The starting design is a 72-residue, two-helix minibinder against the bacterial HTH-type transcriptional repressor YtrA.

Target sequence: MIIINDRSPIPIYRQIVEALRREIFSGVYEPDSRFPSIRELSAELKVNPATISKAFQELESDNLIYFKRGQGAFVTPQNEDKVLKQIKIEIMRKIEEIVKNSVTMGLSRAHLKNIFETVLDNQEVK

Starting design: SETLEEFFEELDRVFEELREIRRRLERERRRNPGDEDAERMYRAFSFFFYQAAEVYGEFFDIYVRFRERRRR

Co-folded model of the target and the binder:
């Protein structure tokens, strides 16, 4: 289920992209199955169709959906390497935001660096 | 290269270490009542830890569902 948070600093179209990407990766949609239409999602989420269209363009650009002429959008089959790549990108983006907020609360860059170096040294994994 | 399983196994180990660091900061805070630096460090790191753990949990759920789908 896609939940839009109007109070989030994240733009609504980005929230939609992230939610749909998660659904595609988690297998909500069968490969090559019909993806919800722009009109269906616009009505369901009560979001301007242009915003949904922008989200679809990003999903198509990332090869997560494709269009068939006259039939709408369909789900592109995913593989482990694609899923891993996108998960790393999304985690990095979210961690960067958390780091910025943690610094505001008093956890300095030096503290974070020392903590992660300690953790990495303890792991000794490469 | 790296697999999703290997990636999440490594993250799990990292979070165990972060959890232990949080516990050490909690003990330091308790041992030094009134120390503003100890309190600030504990609260700031706890904020970081729980927010990061939530991100990990979200993506771990995606990984589990992706893995289950592949076994079918």
């Amino acid at each position: 289920m896609i939940i839009i948070n109007d109070r989030s600093p994240i733009p609504i179209y980005r929230q939609i992209v992230e939610a749909l990407r998660r659904e595609i990766f988690s297998g909500v949609y069968e490969p090559d199955s019909r993806f919800p239409s722009i009109r269906e999602l616009s009505a369901e989420l009560k979001v301007n169709p242009a915003t949904i269209s922008k989200a679809f363009q990003e999903l198509e650009s990332d090869n997560l959906i494709y269009f068939k002429r006259g039939q709408g959008a369909f789900v592109t089959p995913q593989n482990e390497d694609k899923v891993l790549k996108q998960i790393k990108i999304e985690i990095m983006r979210k961690i960067e935001e958390i780091v910025k907020n943690s610094v505001t609360m008093g956890l300095s860059r030096a503290h974070l660096k020392n903590i992660f170096e300690t953790v990495l040294d303890n792991q000794e994994v490469k | 290269s790296e697999t999703l399983e290997e990636f999440f196994e490594e993250l799990d180990r990292v979070f165990e270490e972060l959890r232990e660091i949080r516990r050490r900061l909690e003990r330091e805070r308790r041992r030094n009542p009134g120390d503003e630096d100890a309190e600030r460090m504990y609260r700031a790191f706890s904020f970081f830890f729980y927010q990061a753990a939530e991100v990990y949990g979200e993506f771990f759920d995606i990984y589990v569902r992706f893995r289950e789908r592949r076994r079918r």

The binder's second helix supplies most of the interface. Its F47, F48 and F59 lie along a largely hydrophobic stretch from target I87 to F116, and its far end reaches target R22, F25 and S26. From the first helix, L4, F7 and F8 cover the area around target L84 and I87. All structures and binding outcomes here are computed predictions, not experimental measurements.

The first design carries L4Y and F47I, and the modeled complex suggests much looser binding than at the start. Binder L4 had rested on target E80, V83 and L84, and F47 on target N101, S102 and M105. The variant cannot be placed reliably, so its contacts cannot tell us whether the bulkier tyrosine or the branched isoleucine is responsible.

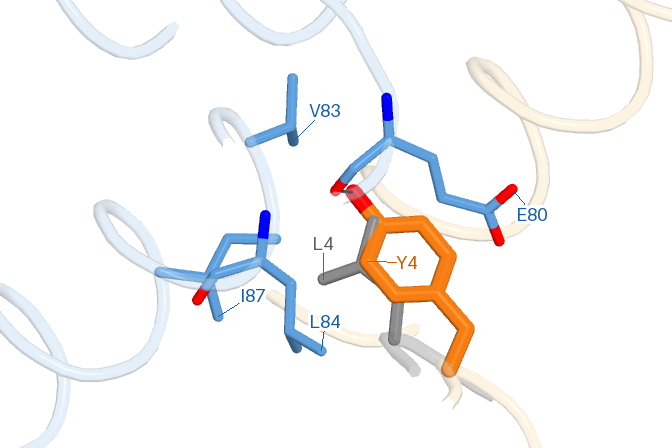
L4Y near target E80, V83 and L84, with the old side chain gray, the new one orange and target residues blue. Each close-up shows one of several predicted models, with close polar atoms joined by dashes; some don't hold up in repeat predictions, and the text doesn't count them.

For R40K with I62Y, the predicted outcome is a loss, again without a dependable pose. Lysine keeps the charge of binder R40, which touched target G106. Tyrosine is a bigger change and may crowd the site I62 occupied against target R22, F25 and S26.

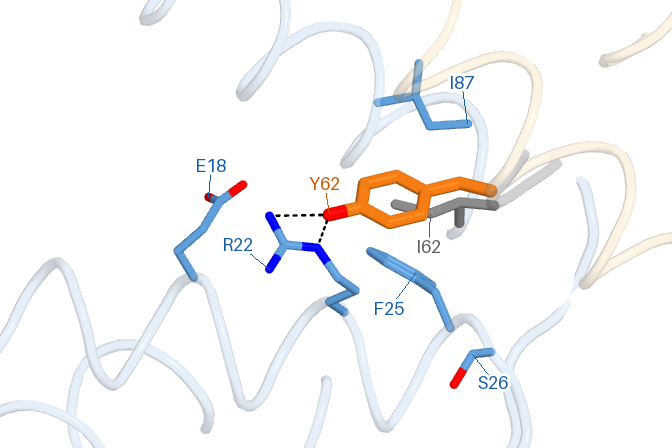
I62Y beside target R22, F25 and S26.

R65G against the working design, still the starting sequence, is a predicted tie. Binder R65 leaned on target S26, which glycine only grazes, while binder F66 picks up target F25. The arginine seems dispensable here, and the mutation is not kept.

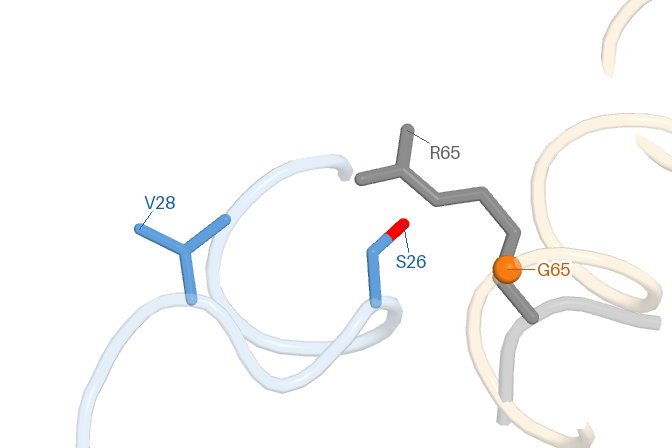
R65G near target S26 and V28.

Combining F48P and F66Y brings a large predicted loss in complex formation, with no trustworthy placement. Binder F48 sat among target I98, L107 and F116, and F66 against target N79, E80 and V83. Proline removes a ring from a hydrophobic patch and can disrupt the helix, making it the likelier cause.

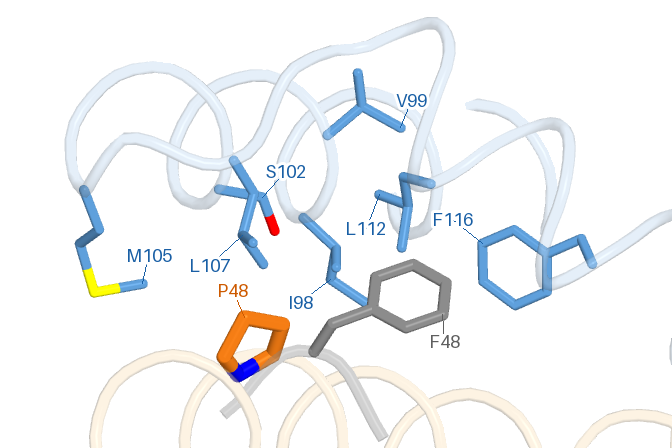
F48P among target I98, L107 and F116.

With M41Y and F48I introduced, predicted affinity falls sharply and the pose is uncertain. Binder M41 had touched target L107 and H111. Isoleucine keeps position 48 hydrophobic but has less reach than phenylalanine. That patch may need the ring, although both F48 replacements came with another mutation.

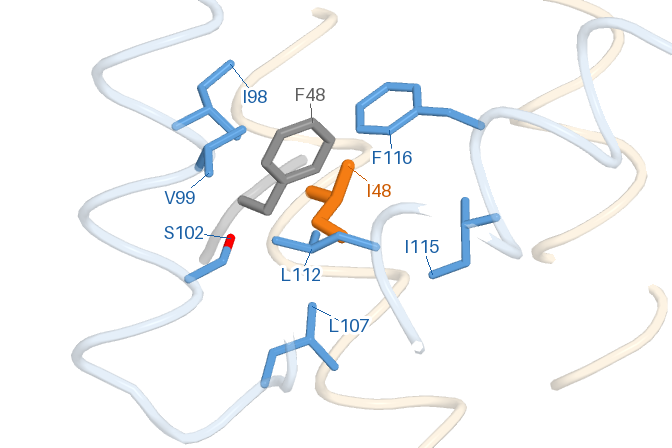
F48I facing target I98, L107 and F116.

The next design pairs F59Y with I62V, and predicted binding improves. Binder Y59 keeps the phenylalanine's contacts with target I87, E90, I91 and K94 and adds R22. The smaller V62 holds target R22 and F25 but leaves S26, and binder V55 gains target I91. A hydroxyl-tipped ring plausibly suits this border between hydrophobic and charged residues, though credit belongs to the pair. This becomes the working design.

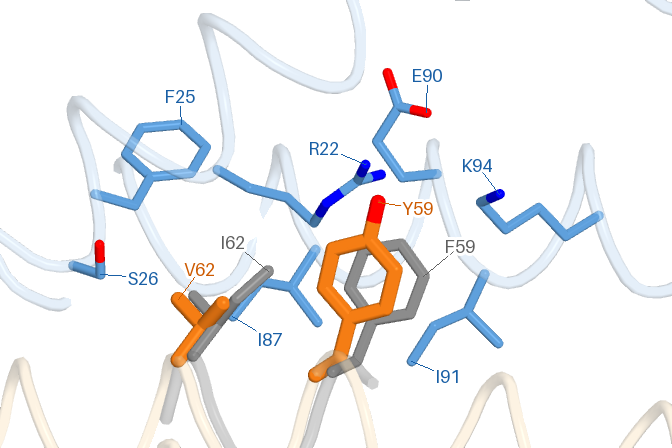
F59Y and I62V with target R22, F25, I87, E90, I91 and K94.

For L4Q with F45Y, the model suggests much weaker binding than the working design and offers no reliable pose. Both mutations add polarity at hydrophobic contacts: binder L4 against target V83 and L84, and F45 against target L107 and I115.

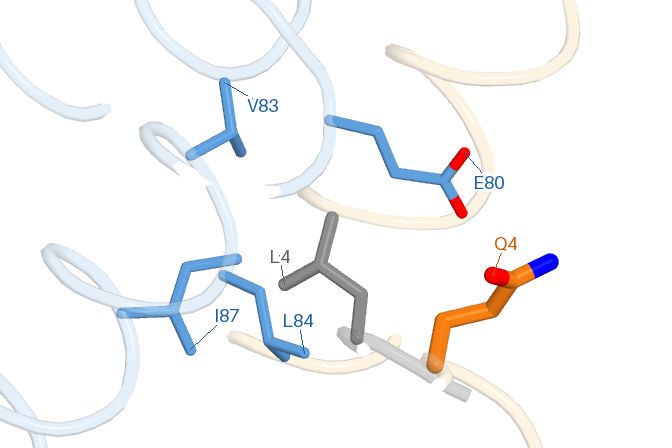
L4Q near target E80, V83 and L84.

The predicted result of E17A with R40T is a wash. Binder A17 still touches target V119 but gives up the glutamate's hydrogen bond to N122. T40 meets target G106 as arginine did, and binder I21 gains target I115. Neither long, charged side chain appears essential, and the working design stays.

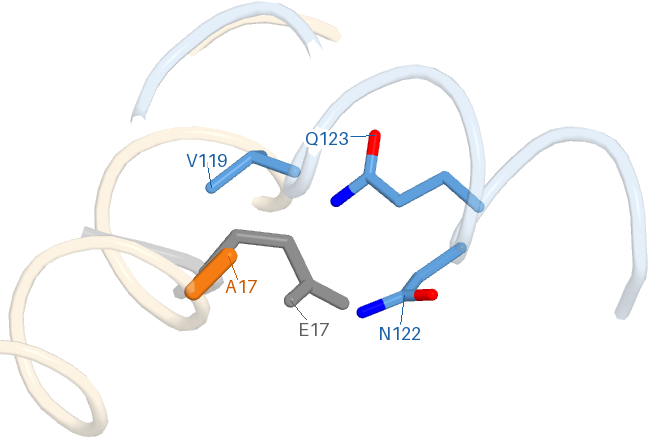
E17A beside target V119 and N122.

Set L4Q with R65Q against the working design, and the predicted advantage lies heavily with the working design. The variant has no credible placement. Since binder R65, beside target S26, tolerated even glycine, suspicion falls on L4Q. Glutamine is probably a poor substitute for leucine against target V83 and L84.

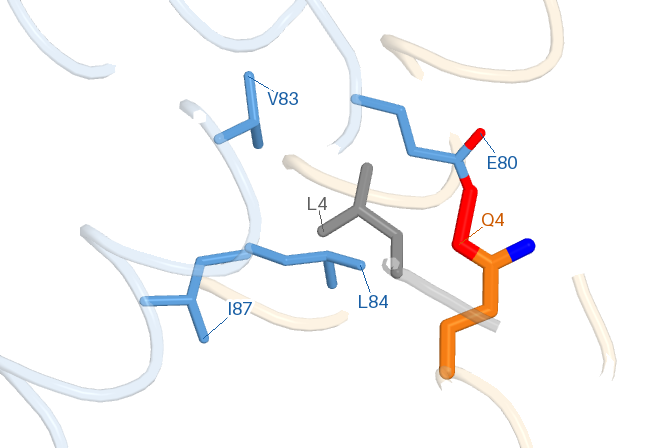
L4Q with target V83, L84 and I87.

F8K alone causes a large predicted loss in complex formation, leaving the pose unresolved. Binder F8 had contacted target I87. Lysine may bring a charge into hydrophobic surroundings, or disturb the packing between the binder's own helices.

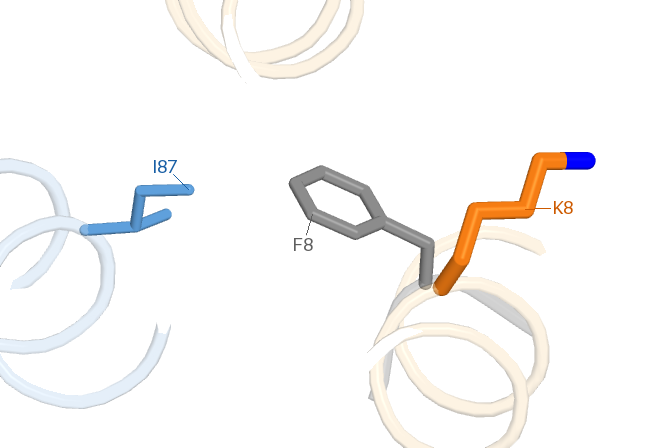
F8K next to target I87.

With I21E and F47Y in place, predicted affinity rises. Binder I21 only brushed target I115 and V119, whereas E21 lies against I115 and H111 and hydrogen-bonds to the histidine. Y47 retains the ring's contacts with target N101, S102 and M105 and adds a hydrogen bond to N101. Elsewhere, binder F48 gains target L112 and F8 leaves target I87. Each new side chain finds a polar partner, so either could contribute. Both enter the working design.

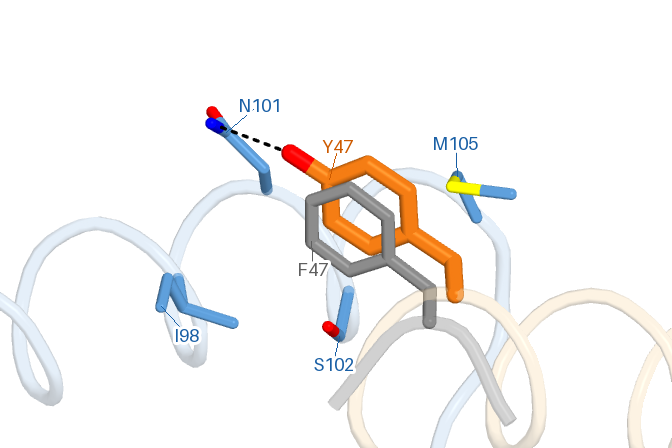
F47Y alongside target N101, S102 and M105.

Under F45Y alone, predicted binding holds steady. Binder Y45 touches target L107 and I115 just as phenylalanine did, with no new hydrogen bond to the target. It is not kept, but its tolerance further implicates L4Q in the earlier pairing.

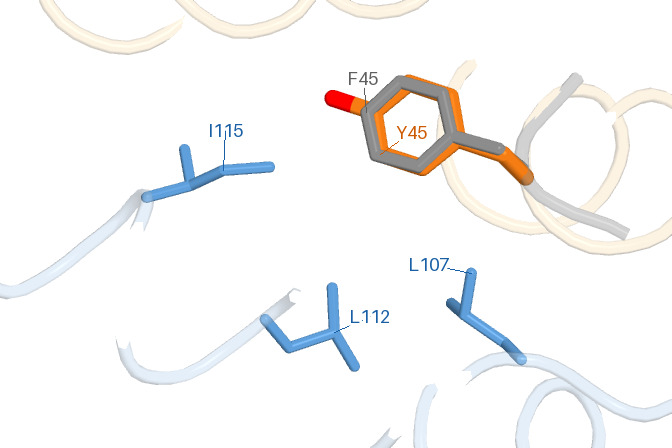
F45Y against target L107, L112 and I115.

The modeled complex suggests that A44P leaves binding about unchanged. Proline keeps the alanine's contacts with target M105, G106 and L107. Binder F48 gains target S102 and E58 forms a salt bridge with target K94, while binder R40, M41 and Y59 lose target G106, L107 and R22, respectively. These contacts do not explain why a helix tolerates proline here. Alanine stays.

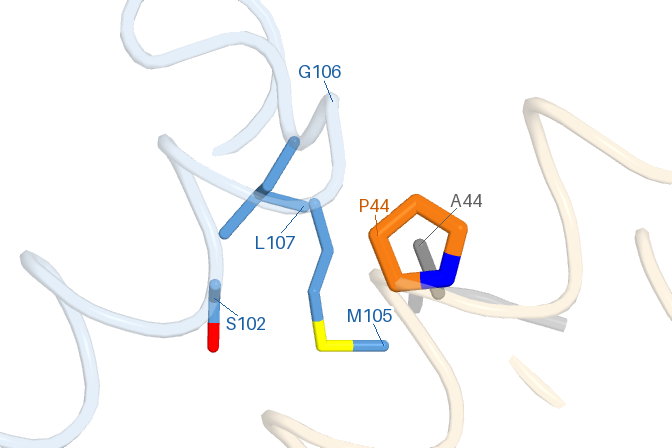
A44P beside target M105, G106 and L107.

For R13H, the predicted outcome is essentially even. Both side chains merely skim target Q123, so this binder position looks peripheral. A salt bridge from binder E58 to target K94 appears without evident benefit, and the mutation is dropped.

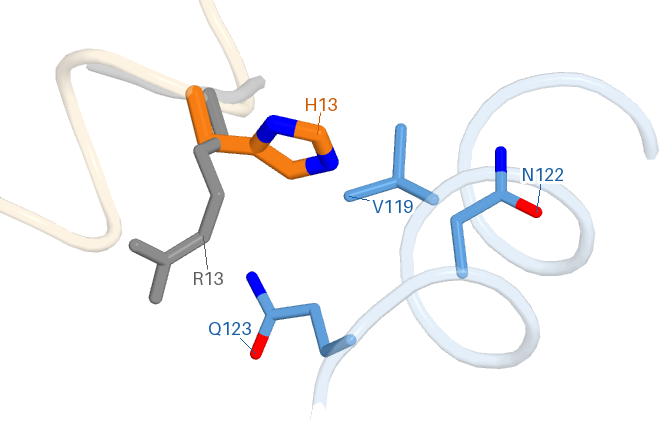
R13H near target V119, N122 and Q123.

Comparing F66R with the working design, the predicted advantage goes to the variant. Binder F66 lay against target E80 and V83. Arginine keeps V83, forms a salt bridge with E80 and hydrogen-bonds to the backbone of target F25, while its own backbone bonds to that of target S26. Binder R65 gains a salt bridge with target E23 and R69 reaches target V28, although L4 loses target E80 and V83. A long, positive side chain apparently suits this acidic, polar edge better than a ring. R66 joins the working design.

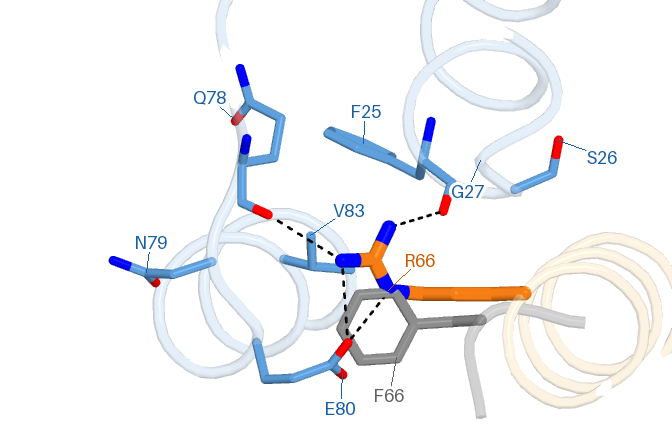
F66R among target F25, S26, E80 and V83.

Y47S with V62W produces a predicted loss in complex formation. Binder S47 gives up target N101 and S102 and scarcely reaches M105. Where V62 touched target R22, F25 and S26, tryptophan leaves S26, adds V83 and I87, and hydrogen-bonds to the R22 backbone. Binder F8, V55 and Y59 also gain contacts, while E17, L25 and R40 lose some. Removing the tyrosine may outweigh the additions, or tryptophan may shift the binder unfavorably. Neither is kept.

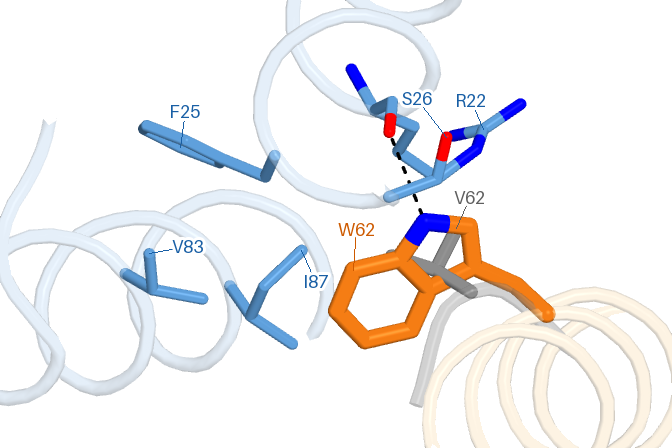
V62W among target R22, F25, V83 and I87.

The best design overall carries I21E, F47Y, F59Y, I62V and F66R. It has a confidently modeled interface and is predicted to bind far better than the start.

Final design: SETLEEFFEELDRVFEELREERRRLERERRRNPGDEDAERMYRAFSYFFYQAAEVYGEYFDVYVRRRERRRR

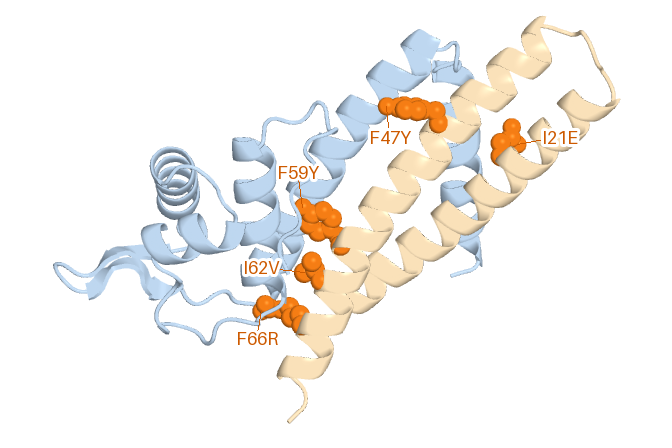
The final complex, with the target pale blue, the binder pale orange and side chains that differ from the start as orange spheres.

For this target, the predictions favor a hydrophobic center with polar partners at its edges. Binder F48 fills the patch around target I98, L107 and L112, while L4 and F7 cover target L84. Position 8 prefers phenylalanine to lysine. The favored designs place tyrosines at binder 47 and 59, beside target N101 and R22, a glutamate at 21 for target H111, and a compact valine at 62, though these arrived in pairs. The clearest single gain is arginine at 66, facing target E80 and the F25 backbone.

Binder positions 13, 17, 40, 44, 45 and 65 tolerate some change without predicted benefit. The predictions argue against a lysine at 8 and, less certainly because the mutations were paired, against replacing L4, removing the rings at 47 or 48, or putting a large aromatic at 62.